Student: The target is thioredoxin from Saganbacteria, possibly just one domain of the protein: MHNYQSTKGISDLSVALKSGRPVVVKLGADWCPPCRQMKPILTELKQELDGKAVILDLDIEKNRDLAKQFKVTLIPTTIFYDKSGKVKSVKVGFLSKQQIKRELGL

The starting binder is a nanobody, numbered sequentially along its chain: QVQLVESGGGLVQAGDSLRLACAASGIDLRTYTIGWFRQAPGKEREYIARISSSGGSTYYADSVKGRYTISRDNAKNTAYLQMNSLKPEDTANYYCAAEREVLINGVWAMKVYWGQGTQVTVSS

Folding the sequences together gives this model.
Amino acid sequence: MHNYQSTKGISDLSVALKSGRPVVVKLGADWCPPCRQMKPILTELKQELDGKAVILDLDIEKNRDLAKQFKVTLIPTTIFYDKSGKVKSVKVGFLSKQQIKRELGL
Amino acid sequence: QVQLVESGGGLVQAGDSLRLACAASGIDLRTYTIGWFRQAPGKEREYIARISSSGGSTYYADSVKGRYTISRDNAKNTAYLQMNSLKPEDTANYYCAAEREVLINGVWAMKVYWGQGTQVTVSS
Repeated sequence: MHNYQSTKGISDLSVALKSGRPVVVKLGADWCPPCRQMKPILTELKQELDGKAVILDLDIEKNRDLAKQFKVTLIPTTIFYDKSGKVKSVKVGFLSKQQIKRELGL
Repeated sequence: QVQLVESGGGLVQAGDSLRLACAASGIDLRTYTIGWFRQAPGKEREYIARISSSGGSTYYADSVKGRYTISRDNAKNTAYLQMNSLKPEDTANYYCAAEREVLINGVWAMKVYWGQGTQVTVSS
């Protein structure tokens, strides 16, 4: 398969949206219990989906612009972008690894 | 409409005290954890104090422990942050938040309401 260019090192949303790969952005906080439950899931997905998708685990307080854009009042909120950088879906609350992969079409 | 409005900020000198208030309307704070955050220019936002809905459990960041006291007055729907022995490095925009875990359509999320912030400036 000729699509192995690494994506696990991408940490900037603007770079991610230009990567040509789907992008998953989770907005959360370390003081938020369901957000903490997702953290190991996202760490695993970064490795599993290296070269296939960009996974960003973003702190909502450091990313207030994005939180305002999506009118976030519940965390975690997970935004799914397609490979062209367009918003595909927005999911509220805890998501399992399988739910994230299904949303990505994997 | 839910609003959290911070007040009590201002310009003070090192060693002074200030009391911040976080007044809520549109929600009843009795069932919420109240947190205070601060953000200094060019710095990341810091979670500095938290008080449980019952008032029985508090948290303080090491940077403010012993100098700041969080409290709540549920009858007034208001939380407070008493800040003593202020230092120039305490200069920041201070925000309150009301937080509660909720179950929405079978999934866990954290409901968060934010205030707009109040500026505290401590001159040397």

How does it sit?

Tutor: Its CDR3 loop lies across target Trp31 to Pro34, Thr73 to Ile75, Gly93 and Phe94, anchored by backbone hydrogen bonds. The framework's Phe37, Tyr47 and Trp114 gather around target Trp31, while its Glu44 pairs with target Lys62. All structures and outcomes here are computed, not measured, so real binding may differ.

Student: The first trial is A109V+V112P, in CDR3. Ala109 touches target Leu74; Val112 touches target Trp31 and Ile75 and bonds to Thr73's backbone. Any predicted binding penalty?

Tutor: Yes, a large one, and no reliable pose emerges. Proline cannot donate a backbone hydrogen bond, and branched valine may strain the loop; either could be responsible.

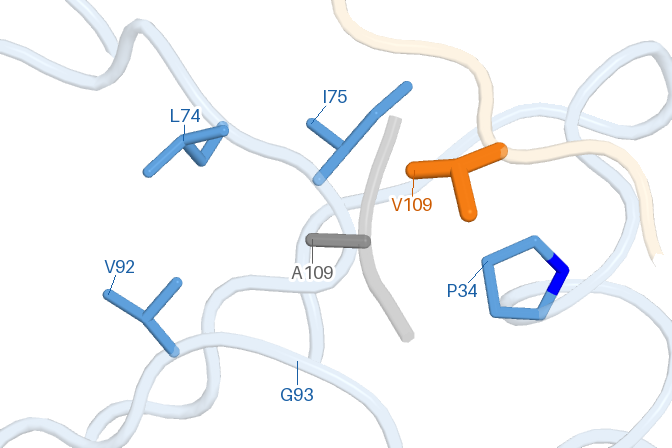
A109V overlaid on the parent pose near Leu74 and Ile75, with old side chains gray, new ones orange and target residues blue. Only one of the repeated predictions is pictured each time, with dashes for its possible hydrogen bonds; the description keeps to bonds found in a majority of the models.

Student: With V112I alone, at that same spot beside target Trp31 and Ile75, would the binder lose grip?

Tutor: No, its predicted grip stays about the same. Isoleucine keeps that packing but loses the Thr73 bond, which therefore seems dispensable.

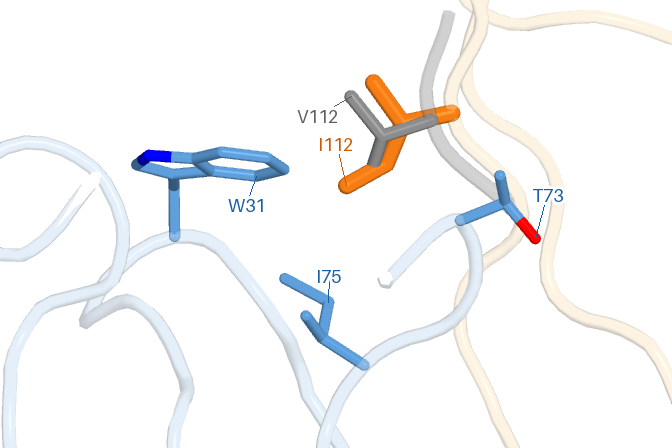
V112I beside target Trp31, Thr73 and Ile75.

Student: A109L+M110F changes the Leu74 contact and CDR3's Met110, which lies against target Cys32, Pro33 and Ile75, bonding to Ile75's backbone. Does affinity gain?

Tutor: No, predicted affinity falls sharply, leaving no trustworthy pose. Enlarging both neighbours may crowd a stretch that runs close to the target.

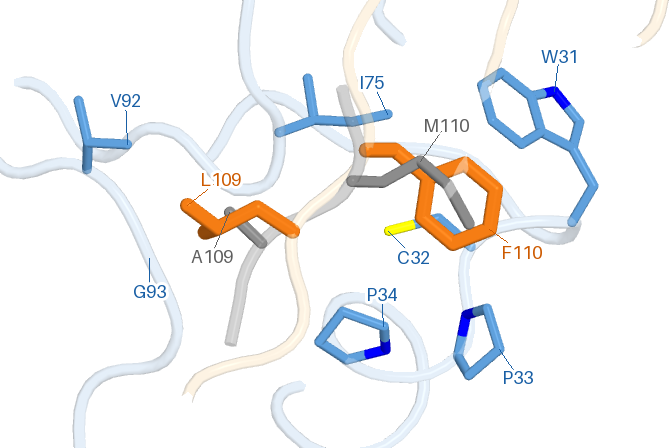
A109L+M110F near target Cys32, Pro33 and Ile75.

Student: In CDR3, Glu99 touches target Trp31 and Glu101 touches target Pro33. Does E99M+E101F weaken binding?

Tutor: No, modelled binding looks unaffected. Met99 keeps Trp31, and Phe101 shifts to Pro34. Simply making both positions greasy apparently isn't enough.

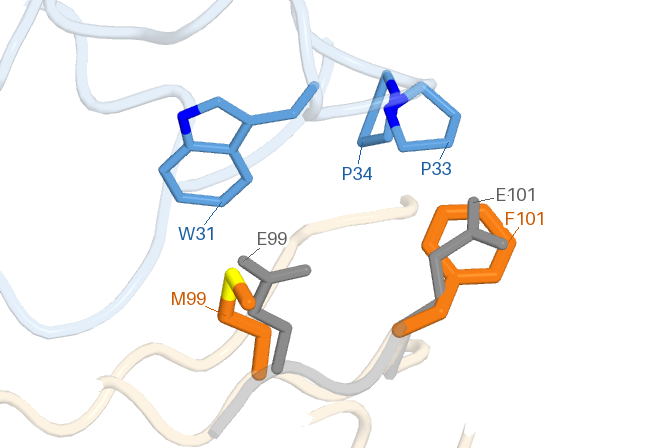
E99M+E101F with target Trp31, Pro33 and Pro34.

Student: Would E101M+A109L, at the contacts with target Pro33 and Leu74, make the binder better?

Tutor: Probably not; the prediction is worse. Met101 adds target Pro34 and Leu109 adds Val92, but binder Trp108 loses its packing on Pro34 and its backbone bond to Phe94. The new bulk may displace the loop.

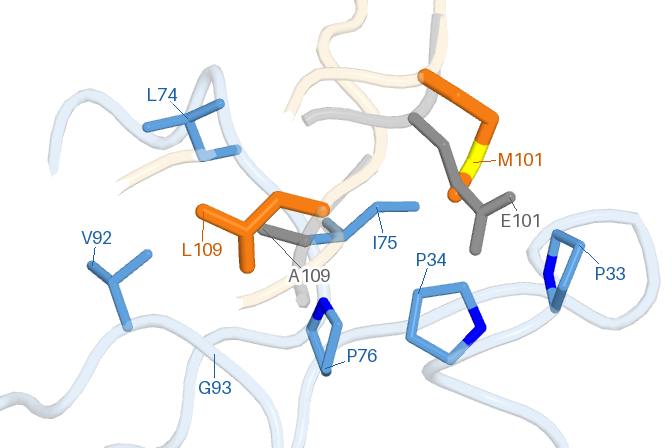
E101M+A109L near target Pro33, Pro34, Leu74 and Val92.

Student: E99P+E101R replaces the glutamates against target Trp31 and Pro33. Is a penalty expected?

Tutor: Yes. Pro99 still touches Trp31, but Arg101 finds no lasting contact. That loss, or proline's constraint on the loop base, could explain it.

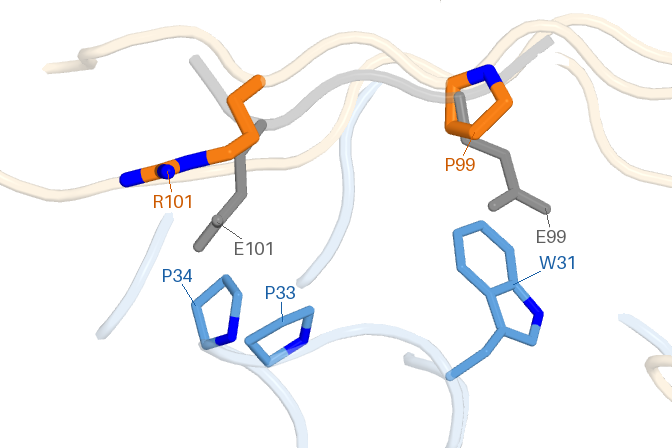
E99P+E101R with target Trp31, Pro33 and Pro34.

Student: If E101G+A109L were made, again where the binder meets target Pro33 and Leu74, would its grip loosen?

Tutor: Yes, greatly, in the prediction, with no dependable pose. Glycine may slacken the loop, and leucine is a recurring suspect, though never tested alone.

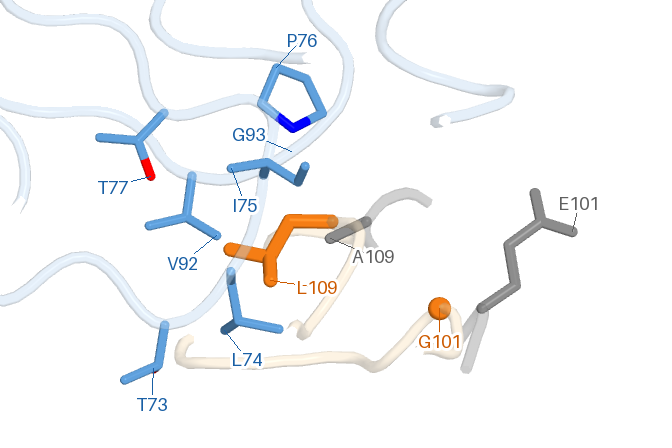
E101G+A109L overlaid on the parent pose near target Leu74, Ile75 and Val92.

Student: Is E101W+A109T, at those same contacts, a gain-of-affinity change?

Tutor: No, computed affinity drops steeply and the pose is uncertain. Tryptophan is bulky, while threonine branches beside the backbone, like valine; either might fit poorly.

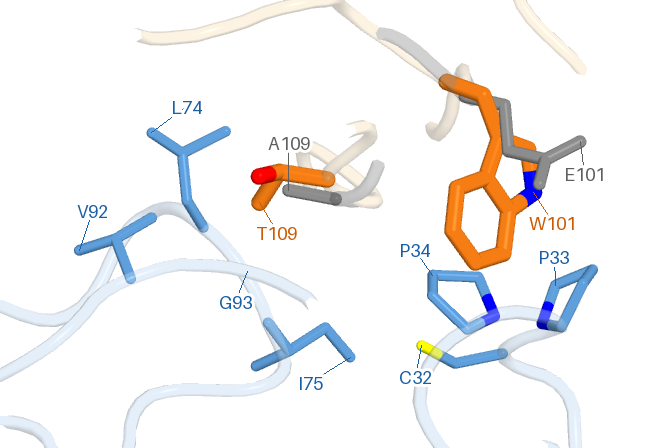
E101W+A109T overlaid on the parent pose near target Pro33, Pro34 and Leu74.

Student: M110A trims the side chain against target Cys32, Pro33 and Ile75. Does that weaken binding?

Tutor: No, predicted binding barely moves. Ala110 touches target Pro34 and keeps the Ile75 backbone bond, while binder Trp108 picks up Pro33 and Gln37. Some contacts elsewhere lapse, but methionine's length appears optional.

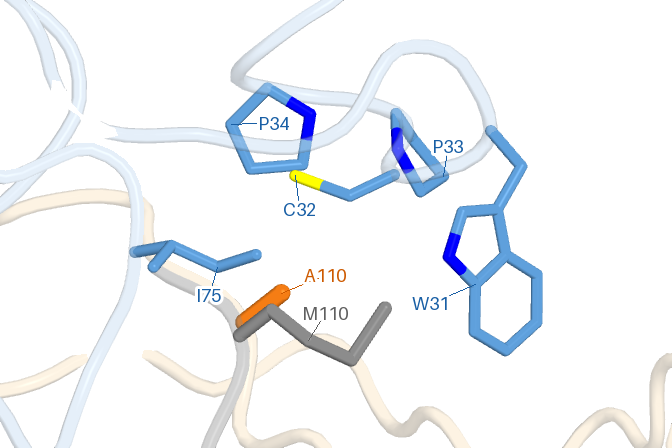
M110A with target Cys32, Pro33, Pro34 and Ile75.

Student: CDR3's Val107 rests on target Gly93, and Ala109 on target Leu74. Would V107I+A109P improve the binder?

Tutor: Probably not; it is predicted to be far worse, without a convincing pose. Isoleucine is a mild change, so I suspect proline distorts the backbone between the loop's anchors.

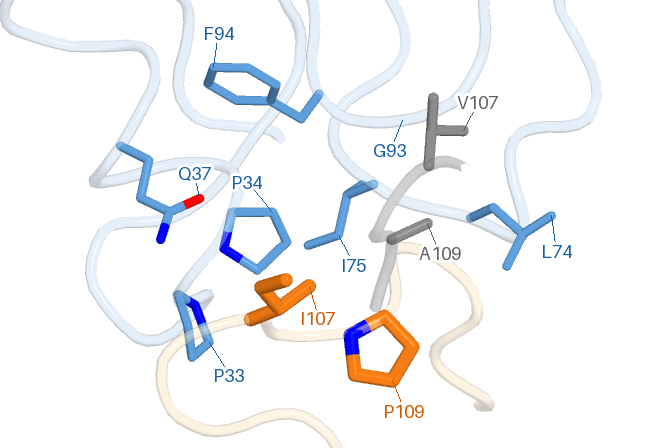
V107I+A109P overlaid on the parent pose near target Leu74, Gly93 and Phe94.

Student: M110G removes the side chain facing target Cys32, Pro33 and Ile75 altogether. Any predicted penalty?

Tutor: Yes, a severe one, and no clear pose remains. Since alanine is tolerated, glycine may be too flexible or lack the minimal packing needed to seat the backbone against Ile75.

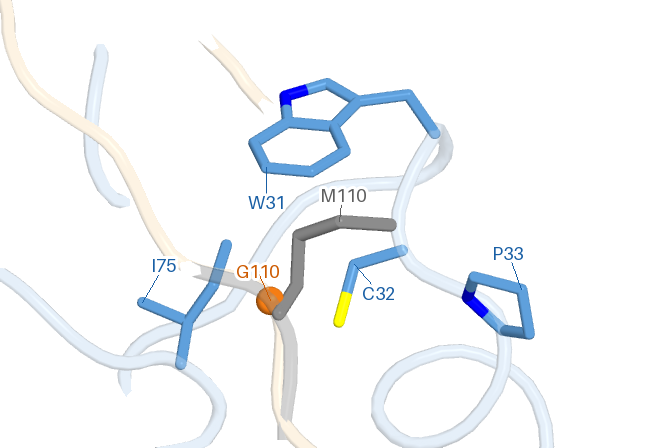
M110G with target Cys32, Pro33 and Ile75.

Student: E99L+Y113N changes the glutamate on target Trp31 and a CDR3 tyrosine with no lasting target contact. Would the binder lose grip?

Tutor: No, its predicted grip tightens, and this becomes the parent sequence. Leu99 sits on Trp31, binder Met110 joins it, and Asn113 stays clear. Leucine plausibly suits the aromatic ring, but methionine brought no gain in its earlier pairing, and Asn113 could help indirectly.

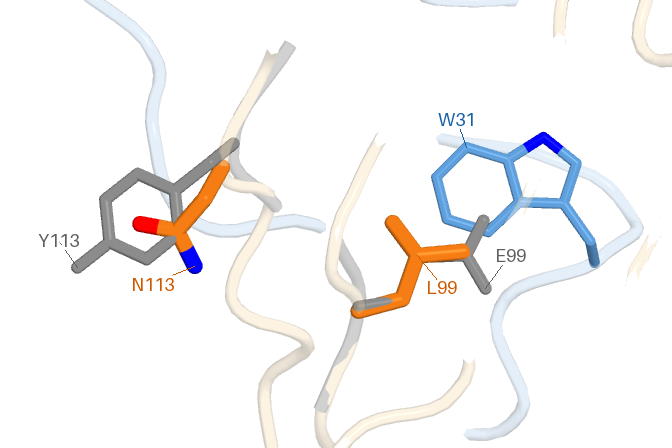
E99L+Y113N with target Trp31.

Student: Does V107F, enlarging the residue on target Gly93, gain affinity?

Tutor: No, expected affinity is essentially unchanged. The ring also reaches target Leu95 and Gln99, so there seems to be room, but extra contact need not help.

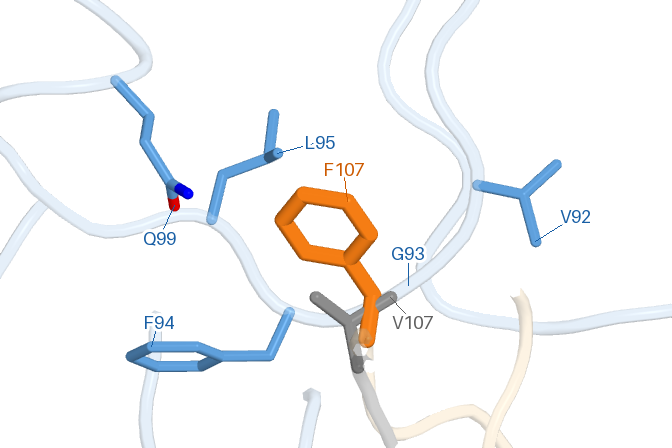
V107F near target Gly93, Leu95 and Gln99.

Student: Leu99 sits on target Trp31, and Val107 on target Gly93. Does L99R+V107G weaken binding?

Tutor: Yes, heavily, in the model. Arg99 still meets Trp31, but Gly107 only grazes Phe94, and binder Glu101 loses Pro33. Charge beside the ring, a floppier loop, or both may be costly.

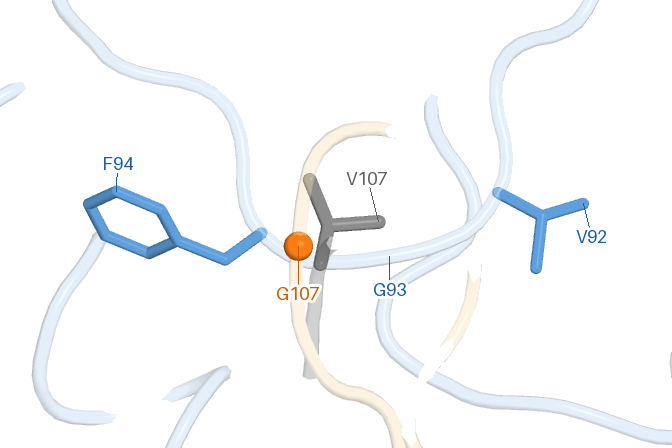
V107G near target Val92, Gly93 and Phe94.

Student: In this parent sequence, Glu101 touches target Pro33 and Pro34, and Ala109 touches Leu74. Would E101N+A109M be better?

Tutor: Probably not; the prediction is about level. Asn101 just brushes the prolines, while Met109 extends to target Val92 and Gly93. Size alone thus cannot explain position 109; perhaps an unbranched, flexible chain adapts more easily.

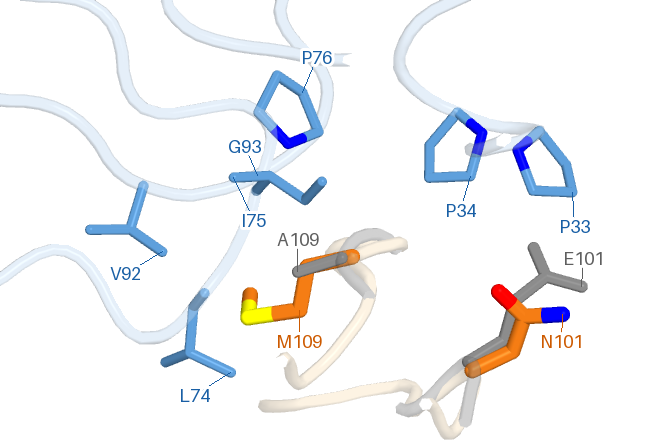
E101N+A109M near target Pro33, Pro34, Leu74 and Val92.

Student: L99P+I104N changes the leucine on target Trp31 and a CDR3 isoleucine that skims target Leu74. Any predicted penalty?

Tutor: Yes. Pro99 keeps Trp31 and Asn104 settles against Leu74, but binder Ala109 loses Leu74 and Val112 loses its Thr73 bond. Both variants with Pro99 fare worse, suggesting it misshapes the loop, though neither isolates it.

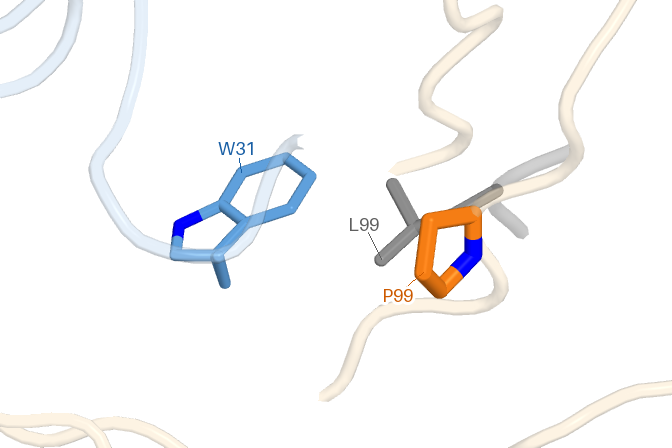
L99P beside target Trp31.

Student: CDR3's Trp108 lies on target Pro34 and bonds to Phe94's backbone. Would W108P lose grip?

Tutor: No, its modelled grip tightens, making this the parent sequence. Pro108 keeps both interactions, presumably bonding through its carbonyl. Binder Ile104 gains Leu74 as Ala109 loses it, and Val107 gains Phe94. Proline may hold the loop in its bound shape.

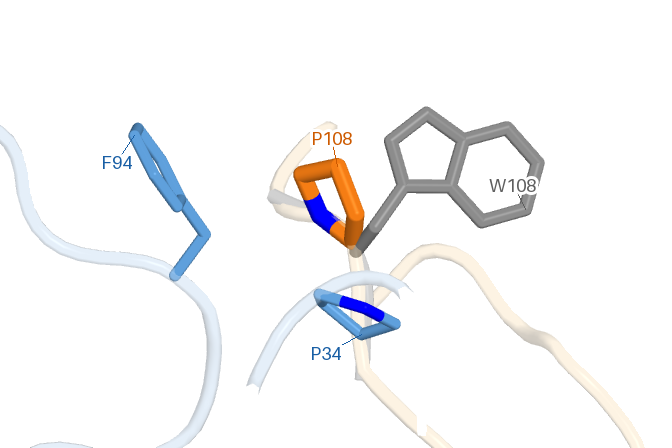
W108P with target Pro34 and Phe94.

Student: Val107 now touches target Gly93 and Phe94, and CDR3's Lys111 touches Leu74. Is V107I+K111L a gain in affinity?

Tutor: No, predicted affinity holds steady. Ile107 keeps the same partners, and Leu111 packs against Thr73 and Leu74. Lysine's hydrocarbon stem may already supply enough packing.

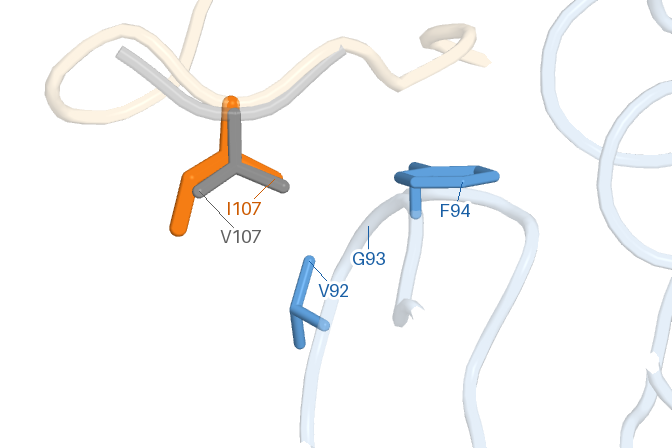
V107I near target Val92, Gly93 and Phe94.

Student: Which design comes out best overall?

Tutor: The one carrying E99L+W108P+Y113N, predicted to bind far better than the start, with moderate confidence in its interface: QVQLVESGGGLVQAGDSLRLACAASGIDLRTYTIGWFRQAPGKEREYIARISSSGGSTYYADSVKGRYTISRDNAKNTAYLQMNSLKPEDTANYYCAALREVLINGVPAMKVNWGQGTQVTVSS

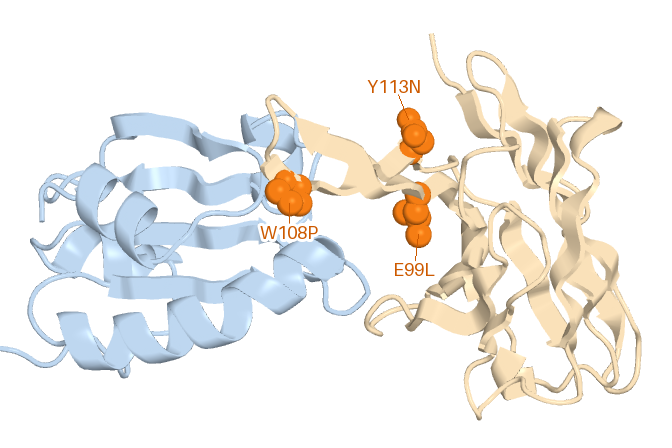
The final complex, with the target pale blue, the binder pale orange and changed side chains as orange spheres.

Student: What does this target want from a binder?

Tutor: The predictions favor a hydrophobic enclosure for target Trp31, built from binder Phe37, Tyr47, Leu99, Met110 and Val112. Nearby, the framework's Glu44 and Arg45 pair with target Lys62 and Glu61, though those positions go untested.

They also favor a firm CDR3 whose backbone bonds to target Phe94 from position 108 and Ile75 from 110. Proline at 108 is the only change shown to help by itself. Position 107 accepts valine, isoleucine or phenylalanine; 109, alanine or methionine; 110, methionine or alanine; and 112, valine or isoleucine.

Avoid glycine at 110. With less certainty, since these changes come in pairs, avoid glycine at 101 or 107, proline at 99, 109 or 112, arginine at 99 or 101, phenylalanine at 110, and branched residues at 109. Preserving the loop's shape appears to matter more than adding contacts.